A tyrosine sits at the end of a strand in this target, just before a loop that begins with proline, and offers a binder a broad aromatic ring with a hydroxyl at its tip. The protein is a winged helix-turn-helix transcriptional regulator from Bacteroidota, possibly just one domain of it, and the binder is a nanobody. All structures and binding outcomes here are predictions from modelled interfaces, not measurements.

Target sequence: MAMIMEIIGGKWKPCLIHNIWHGHRRPSELQRLNPKASRRVLYQQLQELEEHGIIERVVYPVLPPKVEYFLTELGNSLLPVISVMDEWGAQYLSNPSKQPLLSKEV

Starting nanobody: QVQLQESGGGLVQAGGSLRLSCTYSGQTSNITAMGWFRQAPGKERETVATIVLRHDHIQYADAVKGRFTISRDNAKDTVYLEMNSLKPEDTAVYYCASVERISRDDYKVNWGQGTQVTVSS

Structure prediction before any mutation:
């Protein structure tokens, strides 16, 4: 558990992996899909995913410069894990009777 | 240092075909992407096609989509541009470029010398 949390243990990291898998590769697209993340935090988490070999940052030989992120082979191997997390979250949100009190009426 | 050499340019009639080659050499293990660019007289250099080598992710300019094909041969360290259904508007000097990762945050773009493509009507 501690090992996997070092790799994907960041508030936005599973979302970023999922976004890149679906073809959202540009930093501006990733920011738009994660509006609650500050730019600094989002870029730091992208850098951490890259350092762990999960994603690859690619700079294009164009003007103005274009940057895109791609999943590595190791990154693709995490997709079943990300998918289970996503499925569990969707089930939790769609079934209010199983949720702890998320909002408390005064 | 990465070195790029283009070849395959020339004169061709409209509707004809050419294949450009770009051979890359030197410290090539850090090349992440390559592309073809062109510059007609009096115009700015424009993107024609790009390829991300590790993922074979390819993008084309709208003006060439369906007519041009970028590809590569890993065994020969060569990227190709197959140009079909050529038009006089495709006349330009064609340049190969590569992006080399120097460090985590530093990249270097390398340019070839260019090869002339002339399409006569």
């Amino acid at each position: 558990m501690a090992m996997i949390m070092e790799i994907i243990g960041g508030k936005w990291k599973p979302c970023l992996i999922h976004n890149i898998w679906h073809g959202h590769r540009r930093p501006s697209e990733l920011q738009r899909l994660n509006p609650k993340a500050s730019r600094r935090v989002l870029y730091q988490q992208l850098q951490e995913l890259e350092e762990h070999g999960i994603i690859e940052r690619v700079v294009y030989p164009v003007l103005p410069p274009k940057v895109e992120y791609f999943l590595t082979e190791l990154g693709n191997s995490l997709l079943p894990v990300i998918s289970v997390m996503d499925e569990w979250g969707a089930q939790y949100l769609s079934n209010p009777s199983k949720q702890p009190l998320l909002s408390k009426e005064v | 240092q990465v070195q790029l050499q283009e070849s395959g340019g020339g004169l061709v009639q409209a509707g004809g075909s050419l294949r450009l080659s770009c051979t890359y050499s030197g410290q090539t293990s850090n090349i992440t992407a390559m592309g073809w660019f062109r510059q007609a007289p009096g115009k700015e250099r424009e993107t024609v096609a790009t390829i991300v080598l590790r993922h074979d992710h390819i993008q084309y300019a709208d003006a060439v989509k369906g007519r041009f094909t970028i590809s590569r041969d890993n065994a020969k360290d060569t990227v190709y541009l197959e140009m079909n259904s050529l038009k006089p508007e495709d006349t330009a000097v064609y340049y190969c470029a590569s992006v080399e990762r120097i460090s985590r945050d530093d990249y270097k773009v390398n340019w070839g010398q260019g090869t002339q493509v002339t399409v006569s009507s």

Numbering runs sequentially along each chain, without an antibody scheme. The nanobody's CDR2 lies against that tyrosine, Y60, and nearby target strand residues. CDR3 reaches from the target's P61 to a helix carrying E50 and E51. Each mutant is made from, and compared with, the best design so far, called the template. Substitutions are always in the nanobody.

## Mutant 1: Y107W

Y107W ranks about level with the template and is not kept. In CDR3, tyrosine hydrogen-bonds to the backbone of target R57 and rests against V59. Tryptophan gives up the bond but spreads its larger ring over both residues, apparently an even trade.

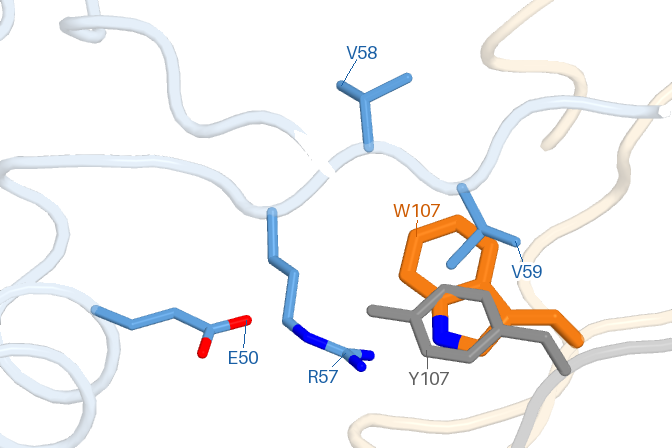
Y107W near target E50, R57 and V59, with the old side chain gray, the new one orange and target residues blue. The close-ups each come from a single predicted structure, whose polar contacts are dashed; only those that persist from model to model count as bonds in the text.

## Mutant 2: R54N, H57Y, R104I

With R54N, H57Y and R104I, predicted binding is far worse, and the mutant cannot be placed reliably. In the template, R54 of CDR2 forms a salt bridge with target E56, R104 of CDR3 forms one with E51, and H57 touches F70. Neutralizing both arginines is a plausible cause, though the substitutions cannot be separated here.

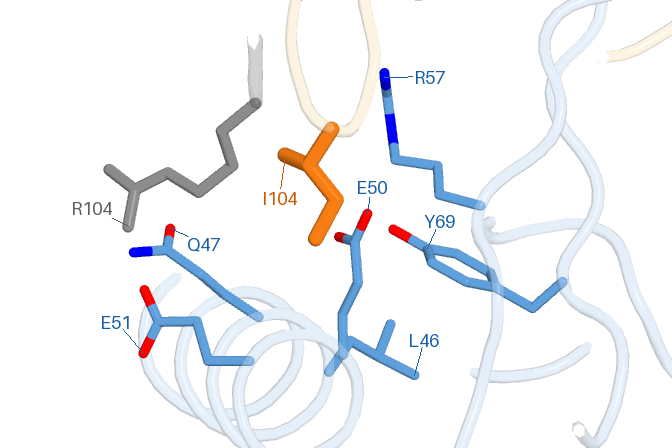
R104I overlaid on the template's pose, near target Q47, E50 and E51.

## Mutant 3: R104V

R104V alone makes a poorer predicted binder, with no dependable pose. Arginine lies along target Q47 and E51 and pairs with the latter's carboxylate. Valine has neither the reach nor the charge for that role, which probably explains the loss.

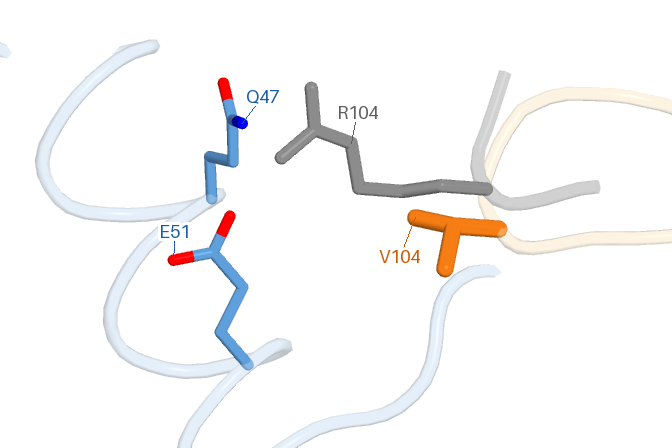
R104V beside target Q47 and E51.

## Mutant 4: H55N, A97I, Y107S

The calculation strongly disfavors H55N, A97I and Y107S together, and the binding geometry becomes uncertain. The template's H55 hydrogen-bonds to target E56 and leans on F70, while A97 sits against P61. This mutant removes the rings at 55 and 107 and adds bulk at 97, any of which could spoil the fit.

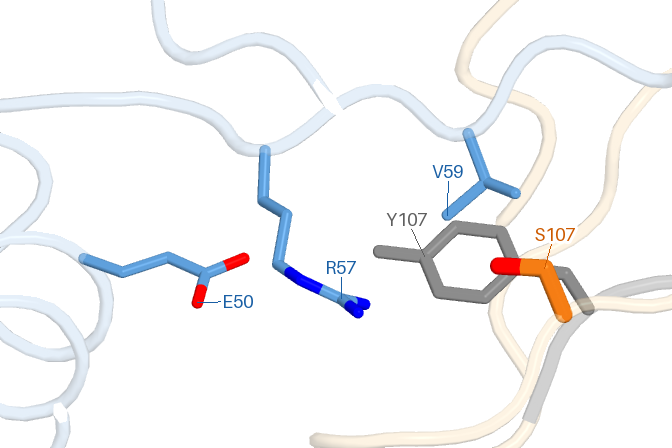
Y107S near target E50, R57 and V59.

## Mutant 5: A97K

A97K, at the base of CDR3, ranks worse. Lysine keeps alanine's contact with target P61 and adds a hydrogen bond to its backbone, while binder T47 and T50 gain contacts with the same loop. However, binder Q59 loses its hydrogen bond to Y60, and V99 slips off that ring. The long side chain seems to gain the loop at the tyrosine's expense.

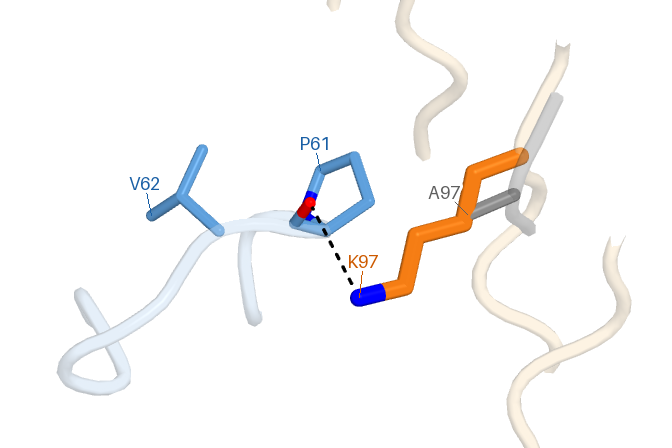
A97K beside target P61 and V62.

## Mutant 6: T50D

T50D is predicted to bind worse. Both side chains at this CDR2 position touch target Y60, so the contacts do not explain the difference. One possibility is that a carboxylate pays more than threonine for being shielded from water by the ring.

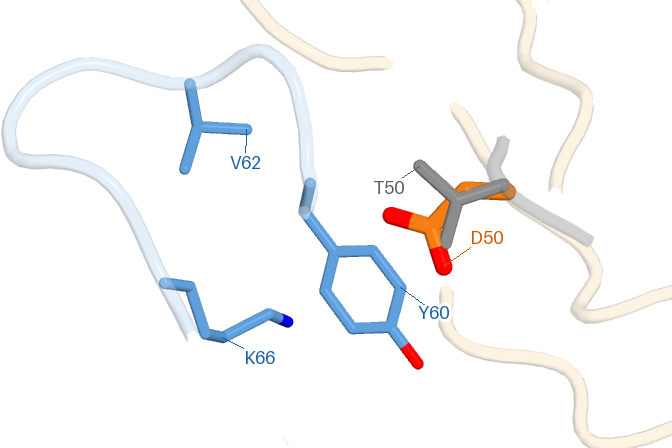
T50D near target Y60, V62 and K66.

## Mutant 7: H55K, R101H, R104T

Combining H55K, R101H and R104T gives a much poorer predicted binder, whose position is unresolved. The template's R101 and R104 pair with target E50 and E51, and neither replacement carries a dependable positive charge. Lysine also removes the histidine ring that meets E56 and F70. Either loss may contribute.

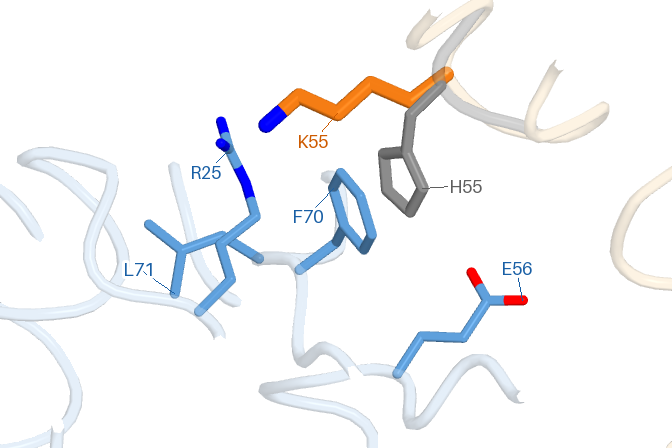
H55K overlaid on the template's pose, near target E56 and F70.

## Mutant 8: R54Y, R104P, V109P

R54Y, R104P and V109P rank far worse as a set, and no trustworthy complex emerges. The arginines that pair with target E56 and E51 are gone, as is the valine against P61. Proline also restricts the backbone, so CDR3 may change shape as well as charge.

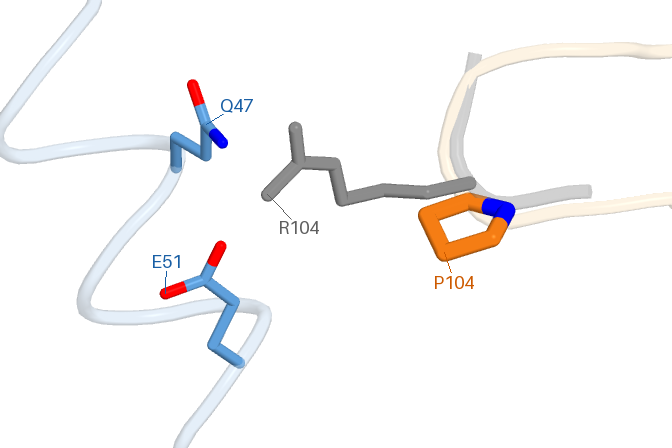
R104P beside target Q47 and E51.

## Mutant 9: V52F

V52F is heavily disfavored by the calculation, leaving no reliable pose. In CDR2, valine nestles among target V58, Y60 and F70. Phenylalanine suits that hydrophobic chemistry, so size is the likely problem: the space seems too small for another ring.

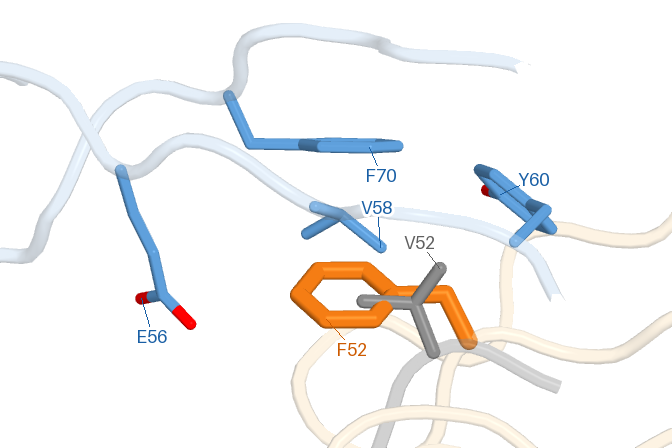
V52F among target V58, Y60 and F70.

## Mutant 10: A33D, R54M, A97V

Together, A33D, R54M and A97V are predicted to bind far worse, with no settled placement. A33 in CDR1 only grazes target V58, V59 and P61, and aspartate would bring charge to this nonpolar surface. Methionine cannot form the salt bridge with E56, and valine adds bulk beside P61. Their separate costs are unknown.

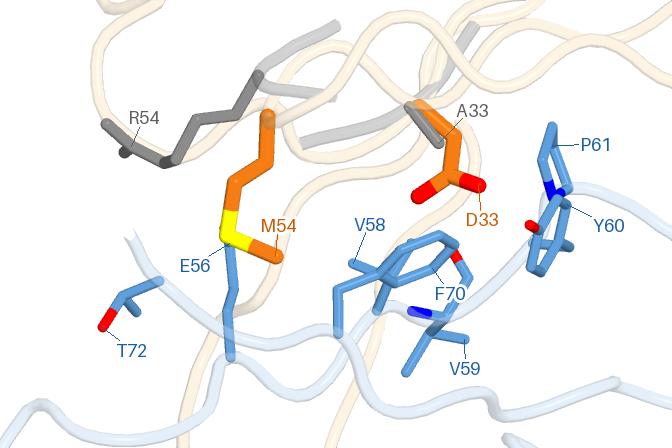
A33D and R54M overlaid on the template's pose, near target E56, V58, V59 and P61.

## Mutant 11: V52A

V52A ranks better and becomes the template. Alanine still touches target V58, Y60 and F70, and binder A33 now settles against Y60. The gain comes even though binder Q59 and Y107 lose their hydrogen bonds to Y60 and the R57 backbone. Taken with V52F, this suggests that a smaller side chain lets the surfaces seat more comfortably.

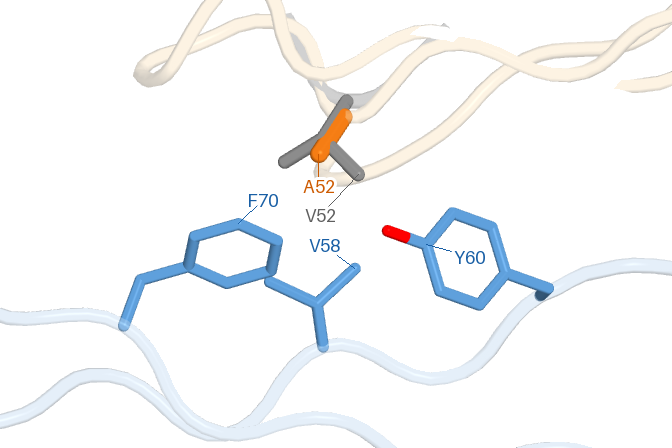
V52A among target V58, Y60 and F70.

## Mutant 12: T50V, H55A, Y107M

The combination of T50V, H55A and Y107M is a far poorer predicted binder, with an uncertain pose. It removes a hydroxyl beside target Y60, the histidine that meets E56 and F70, and the ring on V59. Nonpolar replacements may be unable to reproduce those shapes and polar groups, but no single one can be blamed.

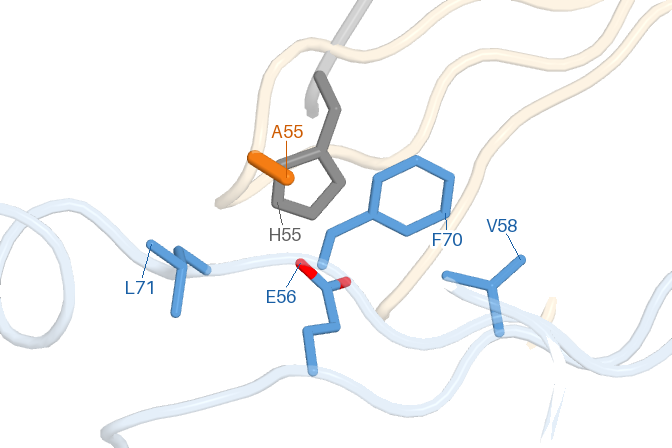
H55A near target E56, V58 and F70.

## Mutant 13: A33L, Y107W, V109T

The calculation favors A33L, Y107W and V109T, and all three pass into the new template. Leucine extends alanine's contact with target Y60 to V58, tryptophan covers R57 as well as V59, and threonine stays on P61.

The surroundings also shift. Binder Q59 regains its hydrogen bond to Y60, and R104 makes a backbone hydrogen bond with R57, although R101 comes close to that like charge. Binder F37, A52 and A97 lose touch with V62, Y60 and P61, respectively. Leucine may fill room left by V52A, but none of the three is isolated on this template.

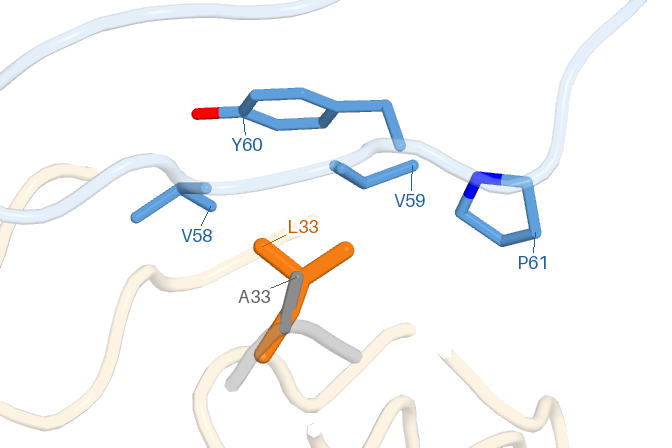
A33L near target V58, Y60 and P61.

## Mutant 14: H57Y

H57Y leaves predicted binding essentially unchanged and is not carried forward. Tyrosine keeps histidine's contact with target F70 and reaches R25, while binder W111 picks up P61. The position seems to accept either ring, and extra contacts need not bring a gain.

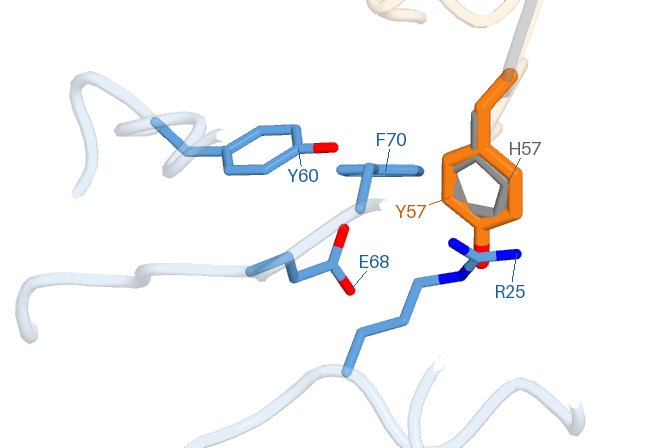
H57Y near target R25 and F70.

## Mutant 15: R104I

R104I by itself ranks far worse. Arginine supplies the salt bridge to target E51 and a backbone hydrogen bond with R57, whereas isoleucine only brushes R57. As with valine, a branched hydrocarbon appears ill suited to the acidic helix.

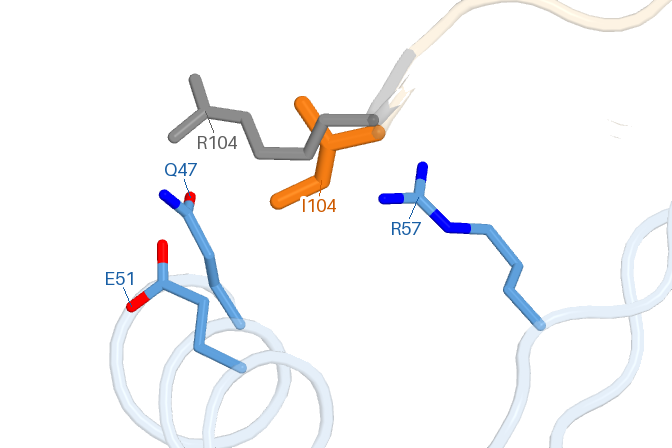
R104I near target Q47, E51 and R57.

## Mutant 16: R104F

R104F is predicted to bind much worse. Phenylalanine preserves the backbone hydrogen bond with target R57 and lies against Q47 and E50, but the salt bridge to E51 is lost. Since bulk and the backbone bond do not suffice, charge is probably central to arginine's contribution.

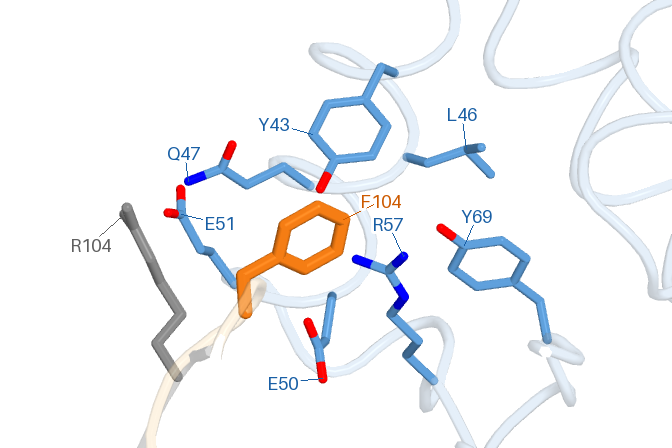
R104F near target Q47, E50, E51 and R57.

## Mutant 17: L33F

L33F makes a far poorer predicted binder. Leucine touches target V58 and Y60, while phenylalanine leaves V58 for Y60 and P61, and binder F37 regains V62. The rigid ring may fit this space less well than a smaller aliphatic side chain, though the contacts hardly explain so large a drop.

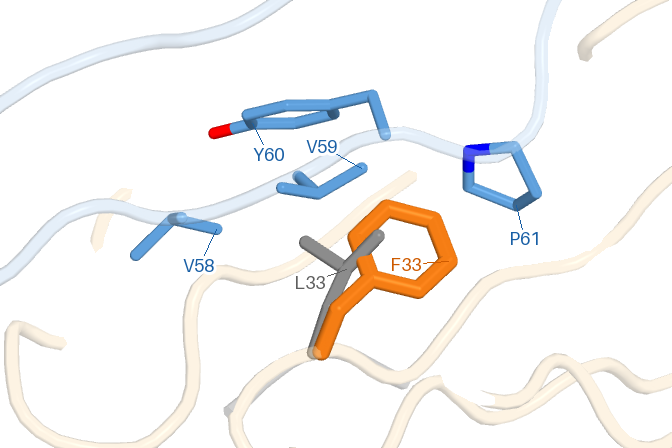
L33F near target V58, Y60 and P61.

## Mutant 18: H57Y, R104I, W107Y

H57Y, R104I and W107Y together rank worse. Y57 adds target R25 to its contact with F70. I104 touches E50 and E51 but lacks arginine's salt bridge and backbone bond. Y107 keeps tryptophan's packing and adds hydrogen bonds to E50 and the R57 backbone, and binder R101 no longer crowds R57. The penalty is milder than for R104I alone, so the tyrosines may partly compensate.

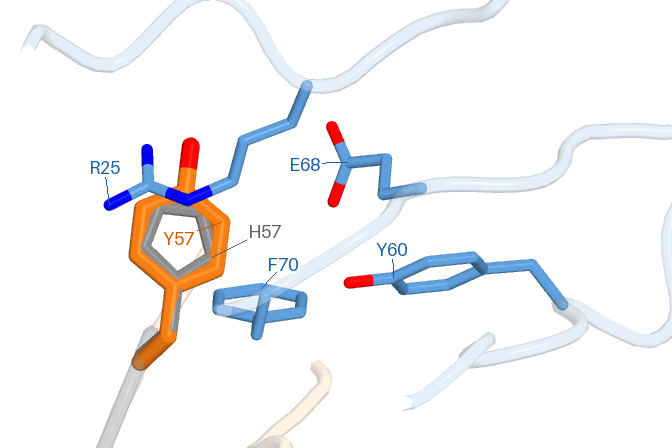
H57Y near target R25, Y60 and F70.

## Mutant 19: V99I, R101D, R104K

With V99I, R101D and R104K, the mutant is strongly disfavored and cannot be positioned with confidence. Isoleucine enlarges the side chain on target P61, and aspartate puts a negative charge where arginine paired with E50, making repulsion plausible. Lysine retains the charge that faces E51, but its adequacy cannot be judged in this company.

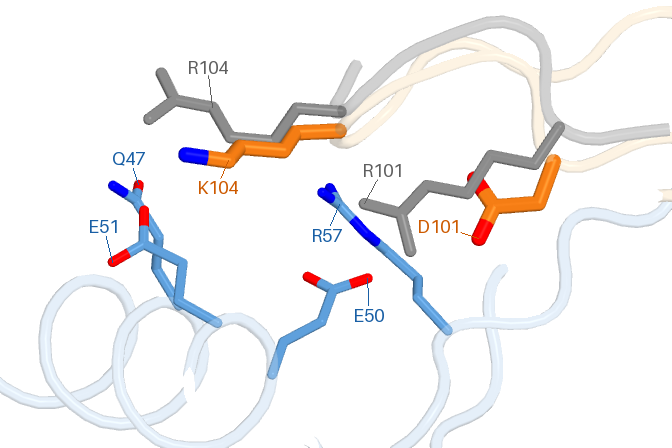
R101D and R104K overlaid on the template's pose, near target E50, E51 and R57.

## What the target asks for

The best design is mutant 13, carrying A33L, V52A, Y107W and V109T. It ranks far better than the starting nanobody, and its predicted interface is moderately confident.

Final nanobody: QVQLQESGGGLVQAGGSLRLSCTYSGQTSNITLMGWFRQAPGKERETVATIALRHDHIQYADAVKGRFTISRDNAKDTVYLEMNSLKPEDTAVYYCASVERISRDDWKTNWGQGTQVTVSS

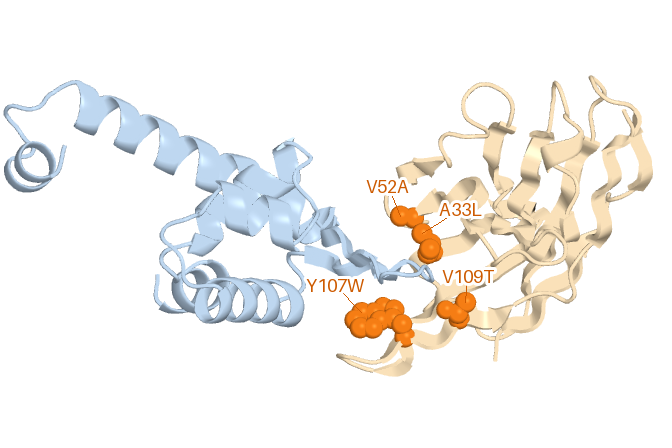
The whole final complex, with the target pale blue, the binder pale orange and side chains that differ from the start as orange spheres.

On the hydrophobic patch of target V58, Y60 and F70, the predictions favor careful sizing: alanine at binder position 52, leucine at 33 in the combination tested, and threonine over aspartate at 50. Binder Q59 adds hydrogen bonds to Y60, K66 and E68. Tyrosine or tryptophan suits 107, over target V59, and histidine or tyrosine suits 57, against F70. Binder F37, V99 and T109 surround P61.

At the acidic edges, the predictions favor keeping the polar partners. The clearest case is binder R104, paired with target E51. Binder R101 meets E50, and R54 and H55 meet E56, although these were changed only in combinations. Binder D105 pairs with target R57 but was never varied.

The calculation argues against phenylalanine at 33 or 52, lysine at 97 and hydrophobic replacements for R104. It favors a snug, uncrowded nonpolar center, bordered by positive side chains long enough to reach the target's glutamates.